Nanobody substitutions against an archaeal signal recognition particle 19 kDa protein

Target, the archaeal signal recognition particle 19 kDa protein: MVVWPSNIDSTKSRSEGRKISLKDSVKSPKPKELIEAAKELGILISVEEKSYPSNWWQEKTRIIVLKSKRKIELLKELASKIKEIRMRKRQ

Starting nanobody, numbered sequentially along its chain: QVQLQESGGGLVQAGGSLRLSCKASGILFSLYNTTWYRQAPGKERELVALIVINGGTYTVDSVKGRFTISRDNVQNTVYLEMNNLKPEDTAVYYCNAIRRGSRRQYWGQGTQVTVSS

Modelled complex:
């Protein structure tokens, strides 16, 4: 299953790639945060980068994850894990 | 008992090179996603490079083109080749491993890298 940072980004519209509600999303997730979350959940398969983005809307980094449950549920877990990681780093 | 042991750190002049090693016992790196982290004094630990089970790699932008992660499944060792080192690369470097489908992480003790100008 392919996941882009925009899929869980509360600063993006659904037409810009958000796939879950704003309430379930996380603000401006960075690629390395998405990687860390997928790694901690044990679902990270691969990381892919584009060499030449065509515009500023186009994301450069995406992850491939194990589809152990429905896509929307996995996206919510990834967003929630990023929030958890951010809270740990403030301590 | 699972143990990760980093080695290859030291003092090097700016522009120099080092090769870090992480040797595992109790696990096989071929079954783990493996990550190099670093932590400079007064800073949070940060991800540097990752190698996934399938051999795909990721390197953060600040070290892209200078650092290369690799794995030797015969020696059960993961490497970080560091070239064109800068004073900003000064940190303790940690090896981390997590098995796909598991949330348990293993950490090494760290190896110091110091880059002088």
């Amino acid at each position: 299953m392919v996941v882009w940072p925009s899929n869980i980004d509360s600063t993006k519209s659904r037409s810009e790639g958000r796939k879950i509600s704003l309430k379930d999303s996380v603000k401006s997730p960075k690629p390395k945060e998405l990687i860390e979350a997928a790694k901690e959940l044990g679902i990270l398969i691969s990381v892919e980068e584009k060499s030449y983005p065509s515009n500023w809307w186009q994301e450069k980094t995406r992850i491939i994850v194990l589809k152990s449950k429905r896509k929307i549920e996995l996206l919510k877990e990834l967003a929630s894990k990023i929030k958890e990681i951010r809270m740990r780093k403030r301590q | 008992q699972v143990q990760l042991q980093e080695s290859g750190g030291g003092l090097v002049q700016a522009g120099g090179s080092l090769r870090l090693s992480c040797k595992a016992s109790g696990i096989l790196f071929s079954l783990y996603n493996t990550t190099w982290y670093r932590q400079a004094p007064g800073k949070e630990r940060e991800l540097v490079a990752l190698i996934v089970i399938n051999g795909g790699t990721y390197t953060v932008d600040s070290v892209k083109g200078r650092f290369t992660i690799s794995r030797d499944n015969v020696q059960n060792t993961v490497y970080l080749e560091m070239n064109n080192l800068k004073p900003e690369d000064t940190a303790v470097y940690y090896c981390n491993a997590i098995r796909r489908g598991s949330r348990r992480q293993y950490w090494g003790q760290g190896t110091q890298v110091t880059v002088s100008s």

All structures and binding outcomes described here are computed predictions, not measurements.

The first variant changes the nanobody's Tyr58, in CDR2, to Ile, and predicted binding is greatly reduced. Tyr58 lies against the target's helical Ile35 and strand residue Val47, whereas the variant has no reliable pose. Ile is hydrophobic too, but probably lacks the reach and flat face needed to cover them. The starting design remains the incumbent.

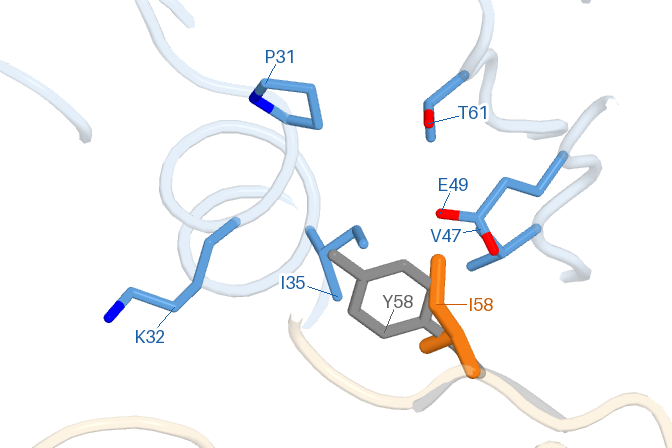
Tyr58 to Ile near target Ile35 and Val47, with the old side chain gray, the new one orange and target residues blue. Each close-up shows one of several predicted models, with close polar atoms joined by dashes; the text follows the consensus of the predictions, so the two can differ.

Arg100 to Trp, in CDR3, brings a large predicted loss. The arginine rests on the target's Ile45 and Leu66, and with Trp the complex cannot be modelled with confidence. A rigid double ring may fit poorly where a long, flexible chain can settle.

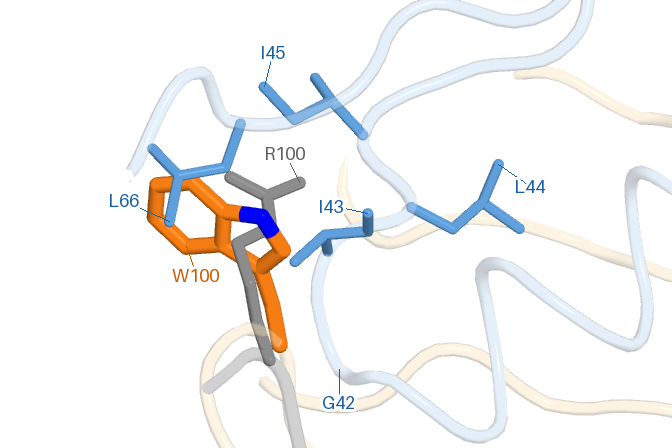
Arg100 to Trp, with target Ile45 and Leu66.

Tyr58 to Phe leaves predicted binding essentially unchanged. The ring still covers the target's Ile35 and Val47 and adds Lys32, suggesting that the hydroxyl is dispensable. In the nanobody framework, Tyr37 loses its hydrogen bond to target Glu36 but packs against Lys39. The incumbent keeps Tyr58.

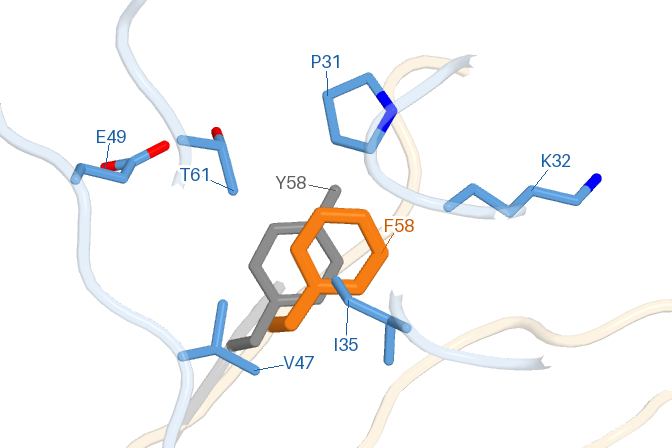
Tyr58 to Phe, with target Lys32, Ile35 and Val47.

Leu31 to Ile, in CDR1, makes no appreciable difference in silico. Neither side chain has a lasting contact with the target, which probably explains the indifference. Leu31 stays.

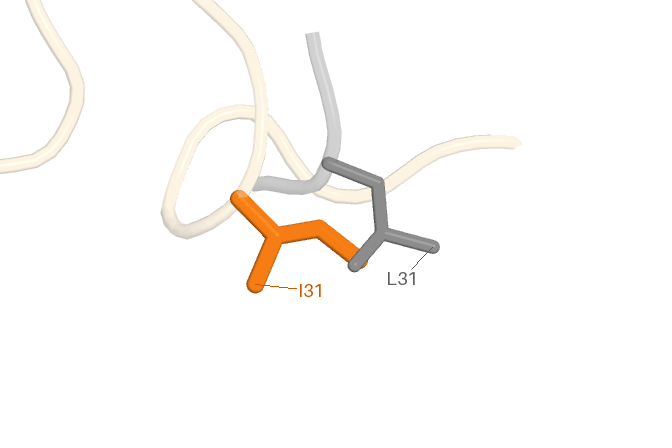
Leu31 to Ile, with no target residue near enough to draw.

With Ile98 to Val and Arg100 to Lys together in CDR3, predicted affinity decreases. The incumbent's Ile98 leans on target Lys39 and its Arg100 on Ile45 and Leu66, but the variant's placement is uncertain. Both substitutions preserve the general chemistry while shortening the side chain, and either could be responsible.

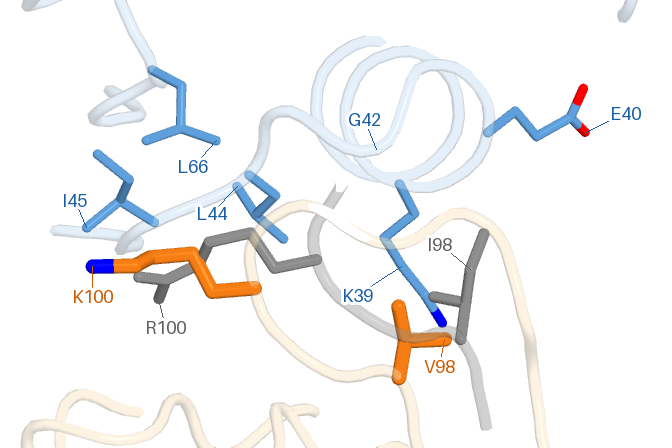
Ile98 to Val and Arg100 to Lys, with target Lys39, Ile45 and Leu66.

Ser102 to Lys, also in CDR3, leaves predicted affinity about level and is not kept. Ser only grazes the target's Lys39 and Gly42, and Lys only Gly42, so the added charge finds no partner. The bond from nanobody Tyr37 to target Glu36 again disappears at no evident cost.

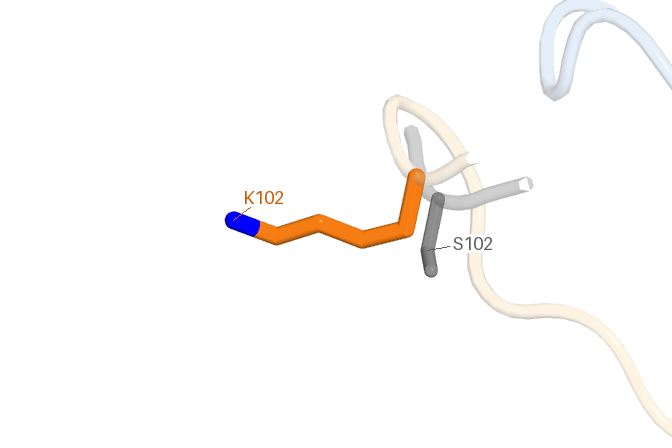
Ser102 to Lys, with no target residue within drawing range.

A variant combining Leu50 to Ala, in CDR2, with Arg100 to Asn underperforms badly in silico. Leu50 brushes the target's Ile35, Leu44 and Val47, and no dependable pose remains once both residues are replaced. Ala might leave a cavity, and Asn might fall short of target Ile45 and Leu66, but these effects cannot be separated.

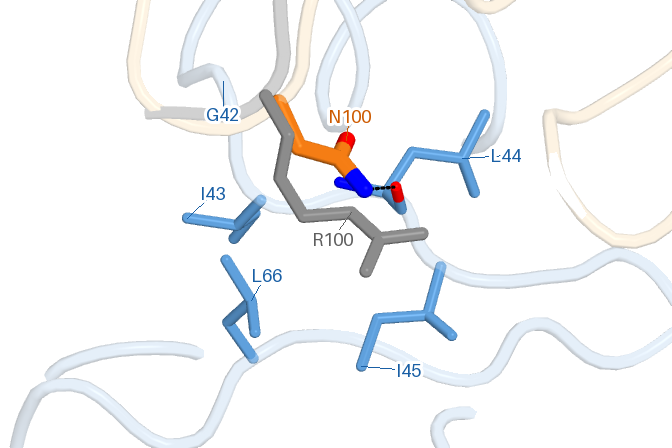
Arg100 to Asn, with target Ile45 and Leu66.

For Tyr58 to Glu, predicted affinity decreases sharply. No trustworthy pose emerges, but the substitution would replace the ring on target Ile35 and Val47 with a carboxylate. Burying that charge is likely to be costly, and the target's nearby Glu49 may repel it.

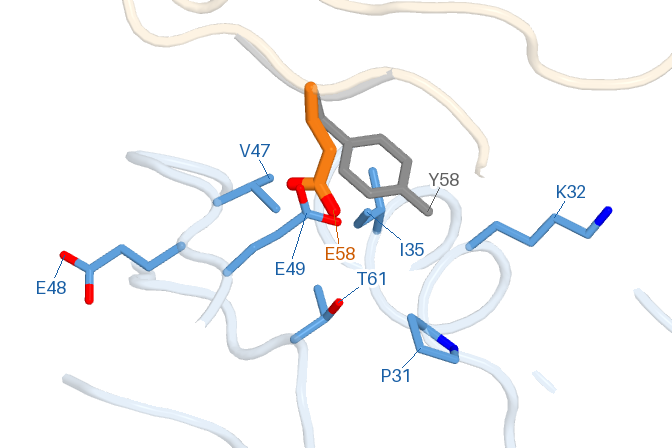
Tyr58 to Glu, overlaid on the incumbent's pose, with target Ile35, Val47 and Glu49.

Tyr58 to Arg produces a large predicted loss, again without a credible pose. A positive charge might in principle pair with target Glu49, yet it evidently cannot replace the packing on Ile35 and Val47. Only Phe matches Tyr here, which points to a need for an aromatic ring.

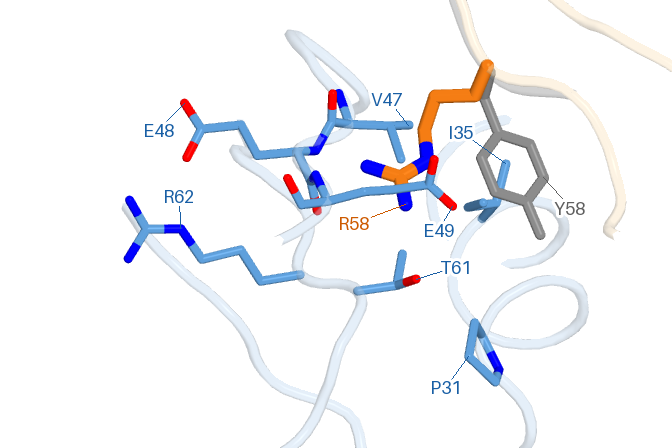
Tyr58 to Arg, overlaid on the incumbent's pose, with target Ile35, Val47 and Glu49.

When Arg103 in CDR3 becomes Tyr, predicted binding is strongly reduced. The arginine lies against target Leu41, and the variant has no well-defined binding position. That contact alone does not explain so large an effect, though losing charge or flexibility may matter. The starting design is still the incumbent.

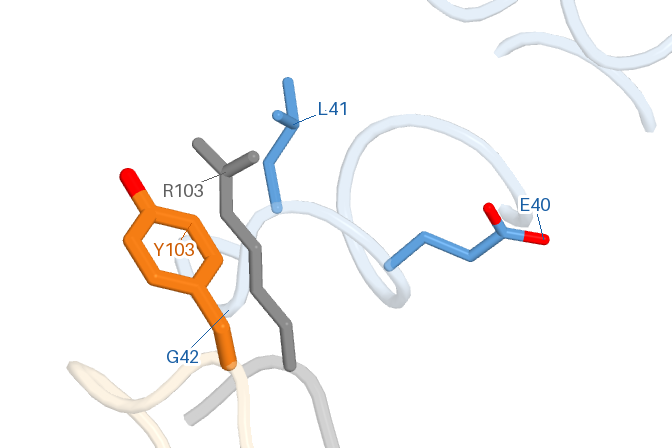
Arg103 to Tyr, with target Glu40, Leu41 and Gly42.

Ile98 to Asn gives a large predicted gain. Where Ile merely packs against target Lys39, Asn hydrogen-bonds to it, while nanobody Tyr37 switches from bonding with that lysine to packing on it. The nanobody's Thr35 and Asn96 already bond to Lys39 in the starting design, and a polar neighbour probably suits the enclosed charge better than a hydrocarbon does. This variant becomes the incumbent.

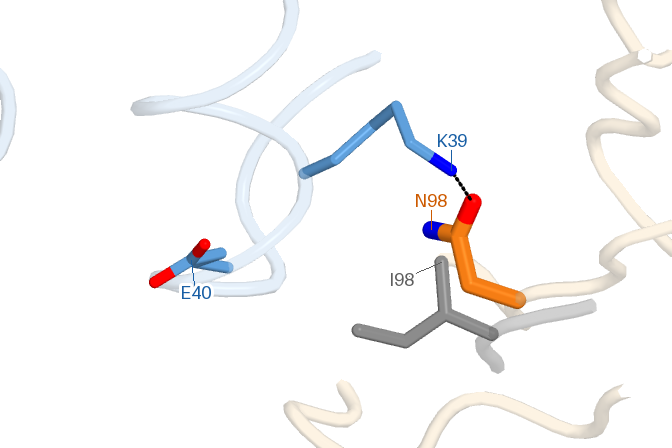
Ile98 to Asn, with target Lys39 and Glu40.

Adding Arg100 to Asn and Gln105 to Arg, both in CDR3, causes a steep predicted loss. In this incumbent, Arg100 hydrogen-bonds to the backbone of target Ile45 as well as resting on Ile45 and Leu66, while Gln105 skims Lys39 and Glu40. The variant cannot be placed reliably. Losing the Arg100 contacts or bringing a positive charge near target Lys39 could each contribute.

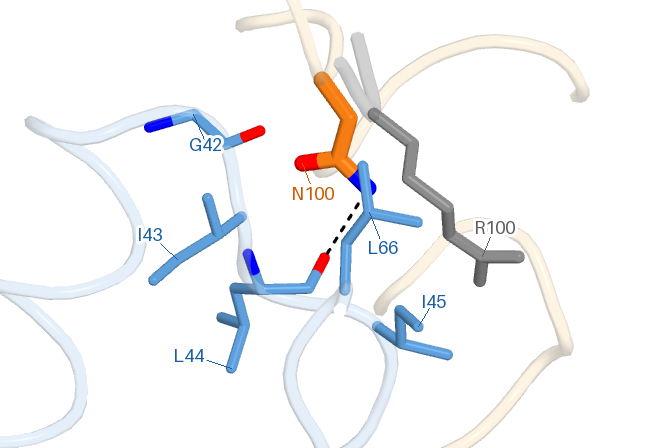
Arg100 to Asn, with target Ile45 and Leu66.

Val52 to Leu, in CDR2, underperforms the incumbent by a wide margin in silico. Leu keeps the valine's contact with target Ser46 and adds Leu44. Elsewhere, nanobody Thr35 packs on target Lys39, Asn98 bonds to that lysine's backbone and Arg103 forms a salt bridge with target Glu77, while Tyr37 loses its bond to Glu36. These mostly added contacts do not account for the loss.

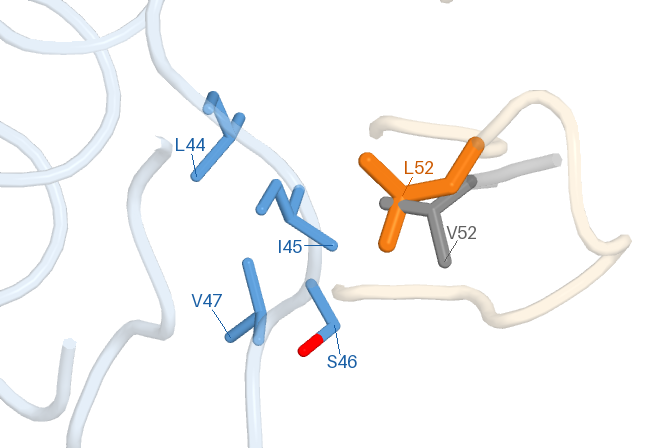
Val52 to Leu, with target Leu44 and Ser46.

Replacing Asn33, in CDR1, with Trp greatly reduces predicted binding. Asn hydrogen-bonds to the backbone of target Leu44, whereas Trp only packs against that residue, probably leaving a backbone group unsatisfied. Nanobody Arg103 also leaves target Leu41, Tyr37 returns from packing on Lys39 to bonding with it, and Tyr58 picks up target Thr61.

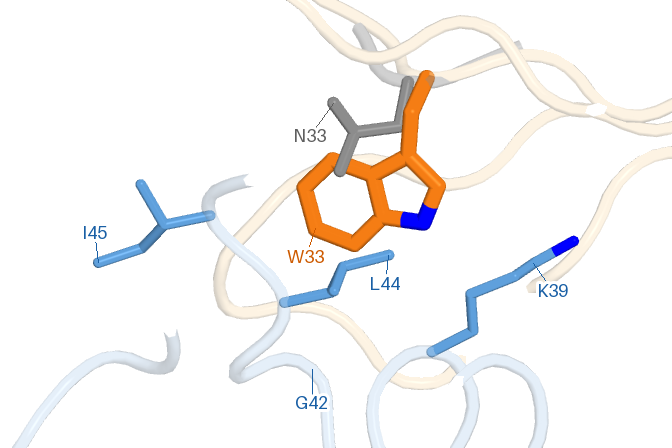
Asn33 to Trp, with target Lys39, Gly42 and Leu44.

Val52 to Met together with Asn98 to Pro lowers predicted affinity substantially. The incumbent's contacts at these positions, with target Ser46 and Lys39 respectively, give way to an uncertain pose. Pro cannot reproduce the side-chain hydrogen bond and may distort CDR3, but the effect of Met is not isolated. The incumbent still carries only Ile98 to Asn.

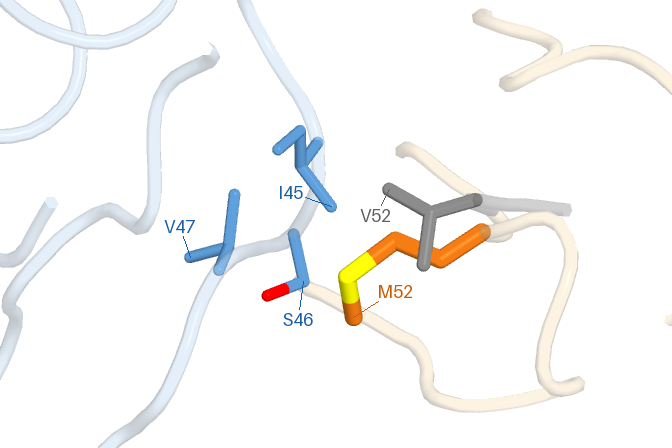
Val52 to Met, with target Ile45, Ser46 and Val47.

With Val52 to Phe and Asn98 to Asp, predicted binding is greatly improved. Phe spreads from target Ser46 onto Leu44 and Val47, and Asp replaces the neutral hydrogen bond to Lys39 with packing and a salt bridge. Nanobody Glu44 gains a salt bridge to target Lys89 and Gln105 settles against Lys39, while Arg100 leaves Leu66. A flat ring may fit this surface better than branched Leu, and an acid complements the lysine, but neither substitution is tested alone. Both are carried forward.

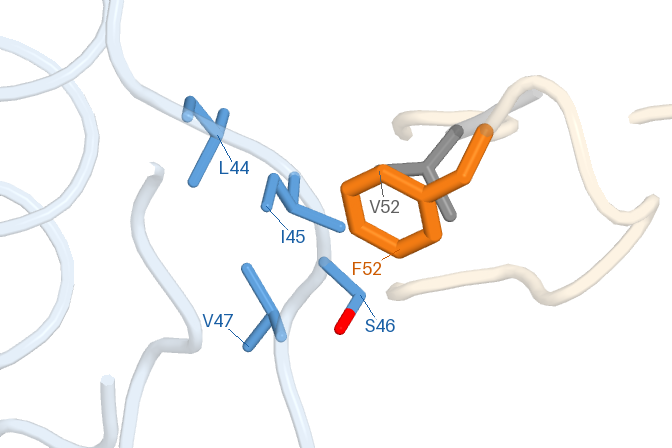
Val52 to Phe, with target Leu44, Ser46 and Val47.

The best design overall carries Phe52 and Asp98, and far outperforms the starting nanobody in silico, with a confidently modelled interface.

Final sequence: QVQLQESGGGLVQAGGSLRLSCKASGILFSLYNTTWYRQAPGKERELVALIFINGGTYTVDSVKGRFTISRDNVQNTVYLEMNNLKPEDTAVYYCNADRRGSRRQYWGQGTQVTVSS

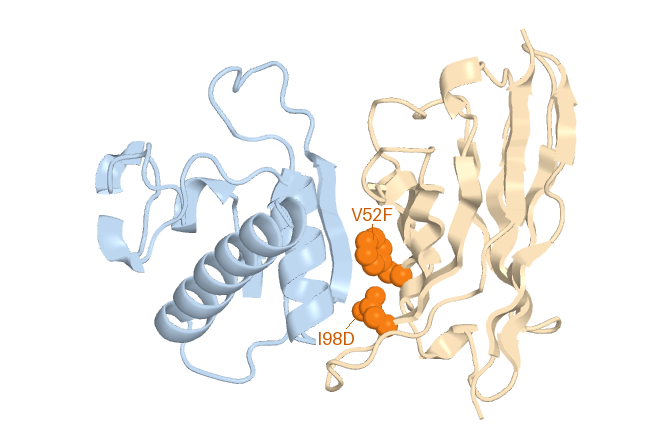
The final complex, with the target pale blue, the nanobody pale orange and the side chains that differ from the start as orange spheres.

Against this target, the predictions favor surrounding Lys39 with polar partners: the nanobody's Thr35, Asn96 and a hydrogen-bond acceptor at 98, with Tyr37 and Gln105 packed alongside. Asn at 98 is the only substitution with an isolated predicted gain, and Asp serves there in the best design. The target's Ile35 and Val47 call for Tyr or Phe at nanobody position 58, not Ile or a charged residue. The adjoining Leu44, Ser46 and Val47 accept Phe at 52, at least alongside Asp98, but Leu shows that extra hydrophobic bulk is not enough.

The models also favor keeping a small polar residue such as Asn at nanobody position 33 to bond with the target's Leu44 backbone, and they retain the backbone bond from Gly101 to target Gly42. Nanobody Arg103 is worth keeping against target Leu41 and Glu77, despite the like charge of nearby Lys81. So is Arg100, since every variant replacing it shows a predicted loss, although it has no firm contact in the final model and only Trp is tested alone. Trp at 33 or 100 and Tyr at 103 are best avoided.

At the periphery, nanobody Glu44 and Lys64 form untested salt bridges with target Lys89 and Glu49, and nanobody Asp61 sits close to the like-charged Glu49. The substitutions tried at nanobody positions 31 and 102, which have little or no contact with the target, offer no predicted benefit.